The target is an HNH nuclease domain-containing protein from Mesorhizobium, possibly a single domain of it: MAGGGLMVKSTLPPRFKFSSAPRFKAIEVKTNTGRHRISPRKRGYDARWDRLAMAFRRANPYCRFCEQEGRDGLADVTDHILPAHEYPDLRYVWSNFQSLCSFHHDNLKQKLEHYARKNGLLDKLAEWSADPDSRPVHLRPIPK

The starting binder is an antibody Fv: VH: QVQLVQSGGGVVQPGRSLKLSCLASGYDITDYSANWVKQRPGRGLEWIGRIWPRVGLTHYNQDFKDRFTISRDKSKNTLYLQMNSLRPEDTAVYYCARTKRNALADWGQGTLVTVSS VL: DIQMTQSPSTLSASVGDRVTITCKASENIIDFLSWYQQKPGKAPKLLIYGATYLQTGVPSRFSGSGSGTDFTLTISSLQPDDFATYYCGQDFKLPFTFGQGTKVEVK

Numbering runs sequentially along each chain, and binder residues are marked heavy or light. The site centres on the target's largely helical stretch from N119 to S134, which mixes charged residues (D123, K124, E127, D131, D133) with hydrophobic ones (L121, W128). Heavy CDR-H3 and light CDR-L1 and CDR-L3 meet this stretch, while heavy CDR-H2 covers a neighbouring patch around target I81, L82 and S95. All structures and effects on binding come from a prediction model, so they are plausible guesses rather than measurements.

## Mutant 1: heavy T99N

With heavy T99N, in CDR-H3, predicted affinity falls. The threonine rests against target E127, whereas the asparagine mutant cannot be placed with confidence. A compact, branched side chain may fit better here, but there are no reliable new contacts to check this against. The parent sequence keeps T99.

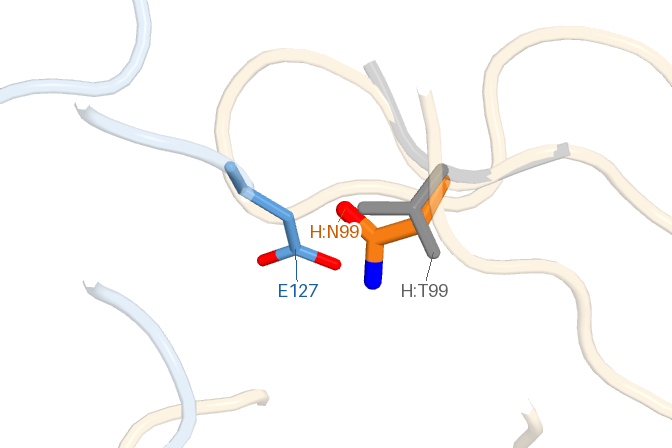
Heavy T99N laid onto the parent's pose, with the old side chain in gray, the new one in orange and target E127 in blue. Each close-up shows one of several predicted models, with close polar atoms joined by dashes; some don't hold up in repeat predictions, and the text doesn't count them.

## Mutant 2: light F96Y

Light F96Y, in CDR-L3, makes predicted binding much stronger. Phenylalanine only grazes target K124, while tyrosine forms a hydrogen bond to it. The added hydroxyl probably gives the lysine a polar partner without changing how the ring fits. This mutant becomes the parent sequence.

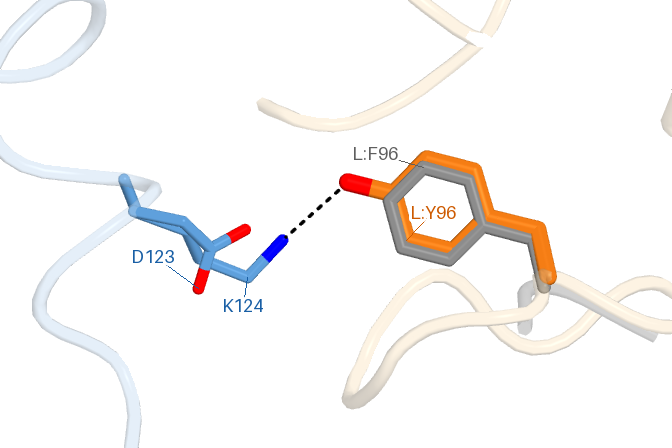
Light F96Y with target D123 and K124.

## Mutant 3: light F92S

The CDR-L3 mutant light F92S is predicted to bind far worse. The phenylalanine lies against target L121, but serine scarcely reaches L121 or K124. Elsewhere, heavy N102 loses its packing against target S134. A small polar residue seems a poor cover for the hydrophobic leucine, and F92 stays.

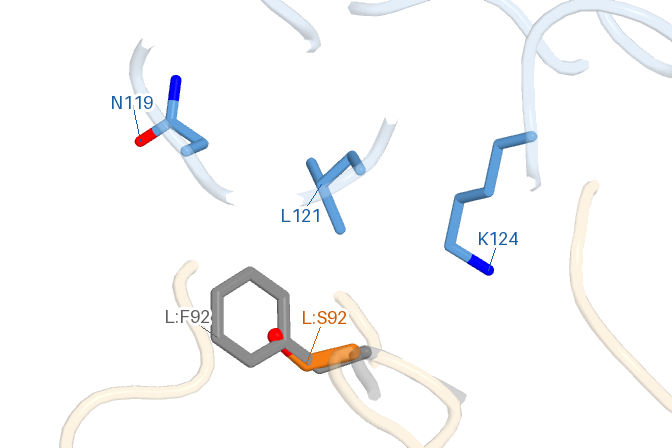
Light F92S with target N119, L121 and K124.

## Mutant 4: light Y53F

Predicted affinity rises with light Y53F, in CDR-L2. Both rings sit against target V137, so the contacts alone do not explain the gain. Possibly a ring without a hydroxyl is easier to bury beside the nonpolar valine. The mutation joins light F96Y in the parent sequence.

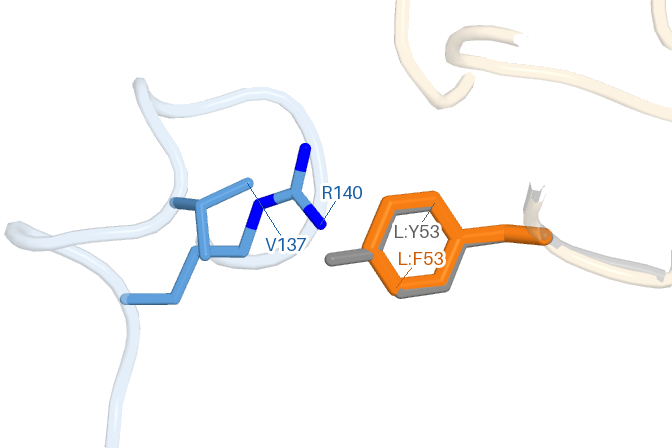
Light Y53F with target V137 and R140.

## Mutant 5: heavy N102D

Heavy N102D, in CDR-H3, is much less likely to bind, by the model. The asparagine hydrogen-bonds to target W128 and the backbone of S134, and also packs against S134. With aspartate, the model finds no dependable arrangement. Aspartate has nearly the same shape but is charged and cannot donate a hydrogen bond, either of which could upset this network. N102 is retained.

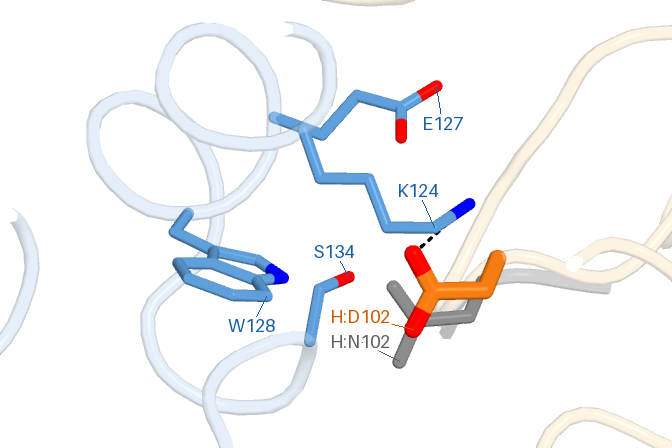
Heavy N102D with target K124, E127, W128 and S134.

## Mutant 6: light Y96W

With light Y96W, predicted affinity falls steeply. The tyrosine's hydrogen bond to target K124 gives way to a glancing contact, and a new salt bridge from light D91 to K124 does not compensate. Tryptophan, like the original phenylalanine, lacks the hydroxyl, which suggests that this group matters more than aromatic bulk. The parent keeps Y96.

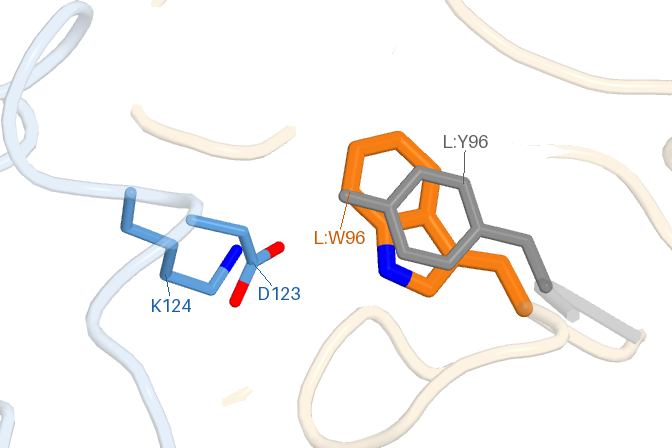
Light Y96W with target D123 and K124.

## Mutant 7: heavy N102S

Predicted binding is much weaker for heavy N102S. Serine gives up the asparagine's contacts with target W128 and S134 and hydrogen-bonds to target E127 instead, while heavy S33 loses its own bond to E127. The shorter side chain apparently cannot span the original partners. The mutation is dropped.

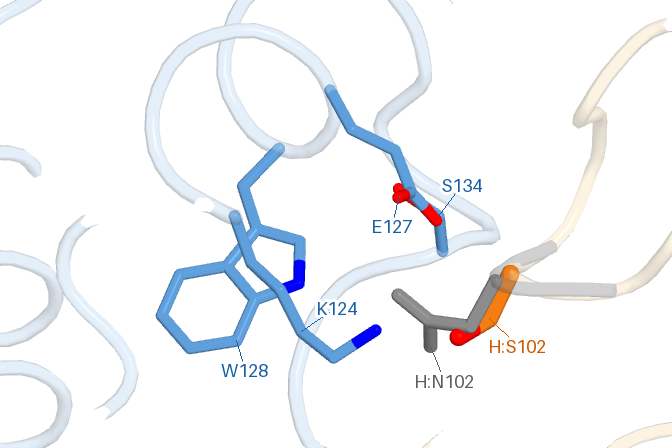
Heavy N102S with target K124, E127, W128 and S134.

## Mutant 8: heavy L57W

Heavy L57W, in CDR-H2, is predicted to bind much worse. Leucine leans on target Y87, and tryptophan extends this contact to target L82 and D123. However, the binder shifts, and heavy V55 comes away from target L90 and N96. The large ring may win its contacts at the expense of the loop's overall fit. L57 stays.

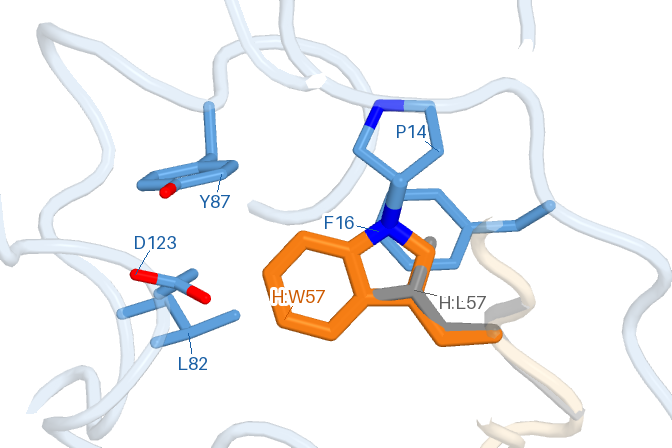
Heavy L57W with target L82, Y87 and D123, the old binder laid onto the new pose.

## Mutant 9: heavy N102Q

Heavy N102Q lowers predicted affinity sharply. Glutamine still lies against target S134, and its backbone hydrogen-bonds to target E127, but the bonds to W128 and the S134 backbone are gone. Together with aspartate and serine, this suggests that the site needs a neutral amide at just the reach of asparagine. The parent sequence is unchanged.

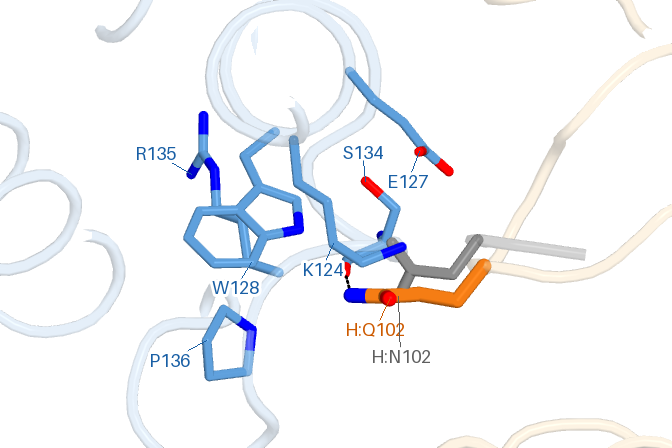
Heavy N102Q with target E127, W128, S134 and their neighbours.

## Mutant 10: heavy R101Q

By the model, heavy R101Q, in CDR-H3, is far less likely to bind. In the parent, the arginine packs against target D133 and forms a salt bridge with it, while its backbone hydrogen-bonds to target D131. The mutant's placement is too uncertain to read contacts from. Losing a positive charge beside these acidic residues is a plausible cause, and R101 is kept.

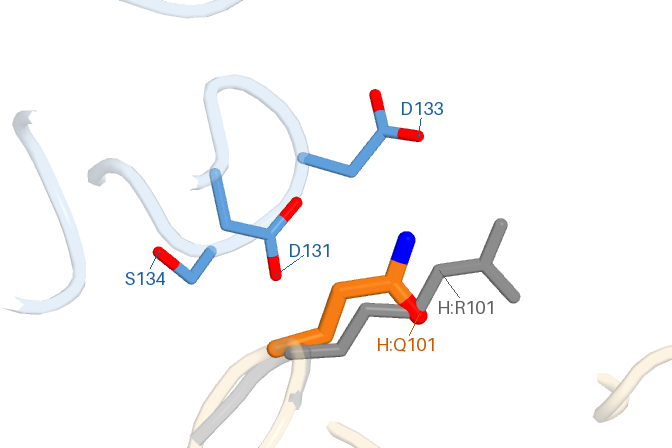
Heavy R101Q laid onto the parent's pose, with target D131, D133 and S134.

## Mutant 11: light F92V

Light F92V gives much weaker predicted binding. Where phenylalanine packs against target L121, valine only brushes G120 and L121. A new backbone hydrogen bond from heavy R101 to target S134 does not offset the loss. Since both serine and valine fall short of the leucine, the position appears to need reach as well as hydrophobicity. F92 remains.

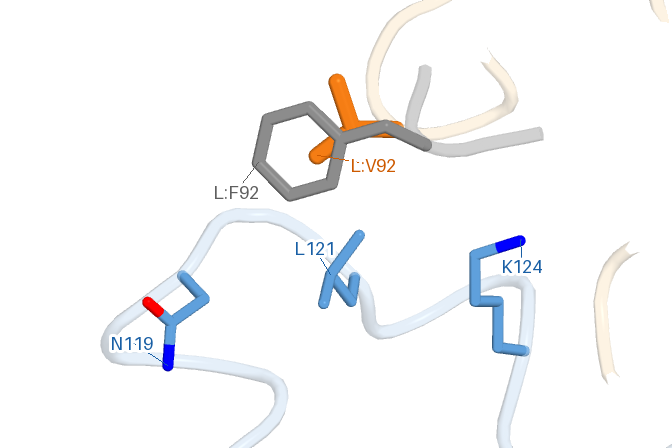
Light F92V with target N119, L121 and K124.

## Mutant 12: light D91K

The charge reversal light D91K, in CDR-L3, is predicted to bind far worse. The backbone hydrogen bond to target K124 survives, and the lysine gains a salt bridge to target E127, but its positive charge now sits close to that of K124. Heavy N102 also trades its hydrogen bonds to target W128 and the S134 backbone for a bond to K124. Repulsion and this rearrangement probably outweigh the salt bridge. The parent keeps D91.

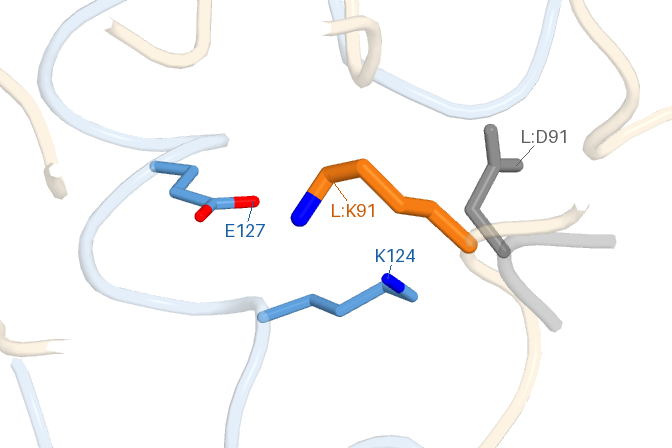
Light D91K with target K124 and E127.

## Mutant 13: light I30Q

Predicted affinity falls with light I30Q, in CDR-L1. Isoleucine makes only marginal contact with target Y115 and N119, and glutamine hydrogen-bonds to both. Meanwhile, light F53 loses its packing against target V137. The new bonds may do little more than replace bonds to water, too little to pay for that loss. I30 is retained.

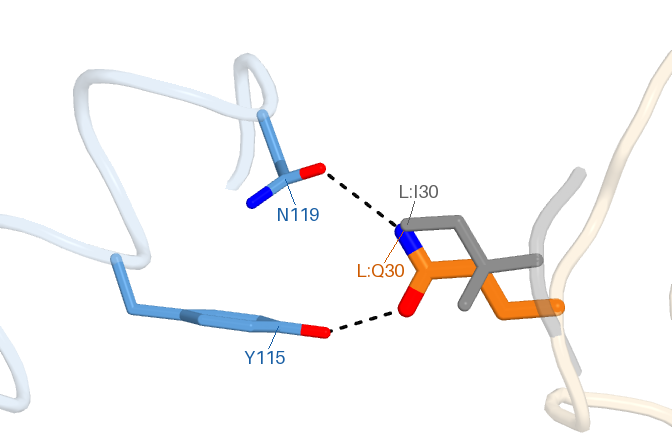
Light I30Q with target Y115 and N119.

## Mutant 14: heavy D31E

Heavy D31E, in CDR-H1, is predicted to bind better. Aspartate skims target F18 and A130, glutamate skims only A130, and the binder settles into a shifted pose. The mutation lengthens the side chain without changing its charge, and no new contact accounts for the gain. It is carried into the parent sequence.

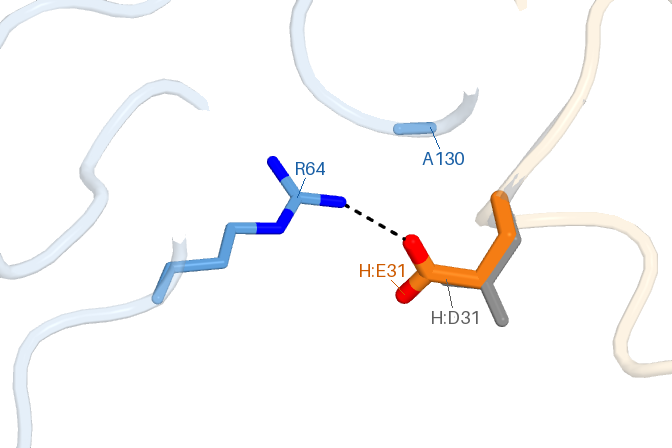
Heavy D31E with target R64 and A130, the old binder laid onto the new pose.

## Mutant 15: heavy T30D

With heavy T30D, in CDR-H1, predicted affinity is about the same. The pose moves, but neither threonine nor aspartate holds a consistent contact with the target, so the added charge presumably has little to act on. The parent keeps T30.

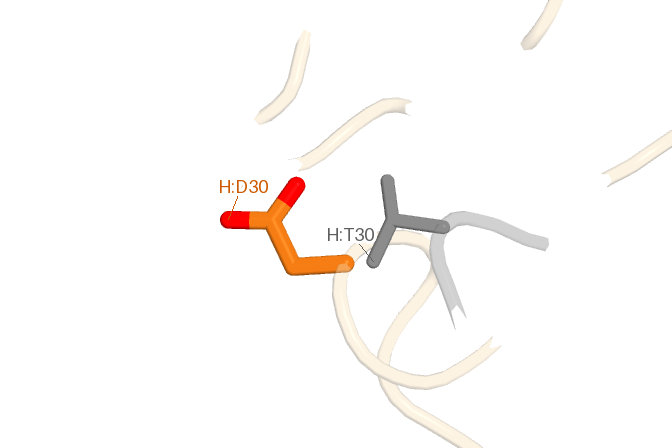
Heavy T30D, with no target residue close enough to be drawn.

## Mutant 16: light I30M

Predicted binding is weaker with light I30M. Methionine turns the isoleucine's faint contact with target Y115 and N119 into packing against N119, and the pose shifts. As with glutamine, a longer side chain engages this spot more closely but may unsettle the fit elsewhere. The mutation is not kept.

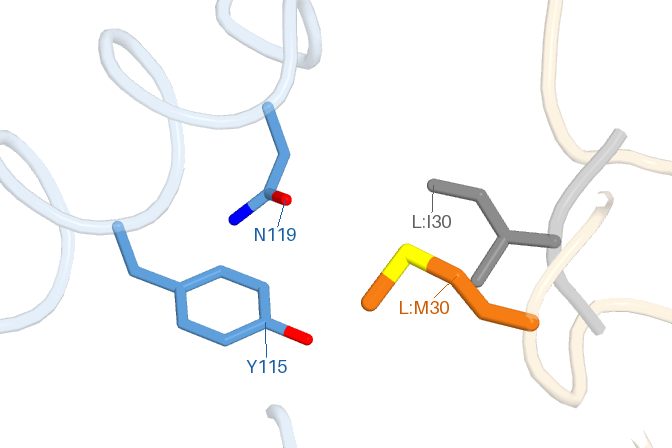
Light I30M with target Y115 and N119.

## The resulting design

The best design carries heavy D31E + light Y53F + light F96Y: VH: QVQLVQSGGGVVQPGRSLKLSCLASGYDITEYSANWVKQRPGRGLEWIGRIWPRVGLTHYNQDFKDRFTISRDKSKNTLYLQMNSLRPEDTAVYYCARTKRNALADWGQGTLVTVSS VL: DIQMTQSPSTLSASVGDRVTITCKASENIIDFLSWYQQKPGKAPKLLIYGATFLQTGVPSRFSGSGSGTDFTLTISSLQPDDFATYYCGQDFKLPYTFGQGTKVEVK

It is predicted to bind far better than the starting Fv, and its interface is modelled with confidence. A few earlier contacts are not among those seen in the final pose, including the hydrogen bond from light Y96 to target K124, so that explanation of the tyrosine's benefit remains tentative.

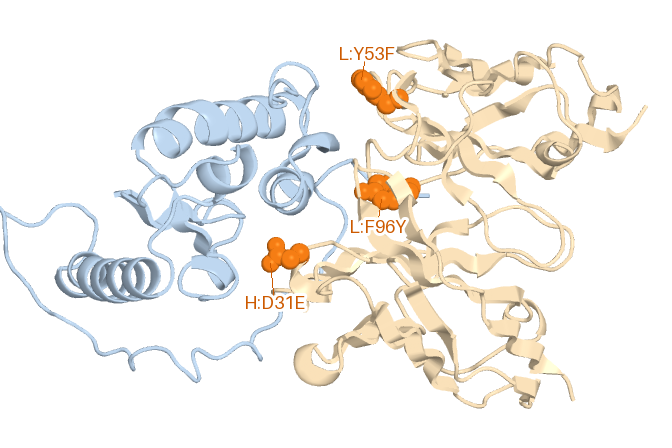
The whole final complex, with the target in pale blue, the binder in pale orange and the side chains that differ from the start as orange spheres.

## What this target wants

The predictions favor precise polar contacts from CDR-H3: asparagine at heavy 102 for target W128 and S134, arginine at heavy 101 for target D133, and threonine rather than asparagine at heavy 99 against target E127. Near target K124, they favor tyrosine at light 96 and aspartate over lysine at light 91. For the hydrophobic spots they favor phenylalanine, at light 92 for target L121 and at light 53 for target V137. Glutamate is preferred to aspartate at heavy 31, for unclear reasons.

Other positions carry the modelled interface but are untested. Heavy R50 forms a salt bridge with target D123, heavy W52, R54 and V55 cover the patch around target I81 and S95, and light F32 lies across target L121, K124 and W128.

The predictions argue against shrinking light 92, placing tryptophan at heavy 57 or light 96, neutralizing heavy 101, or making even conservative swaps at heavy 102. They also disfavor glutamine or methionine at light 30. There, as at heavy 57 and light 91, extra local contacts come with changes elsewhere and weaker predicted binding, so a mutation is best judged across the whole interface.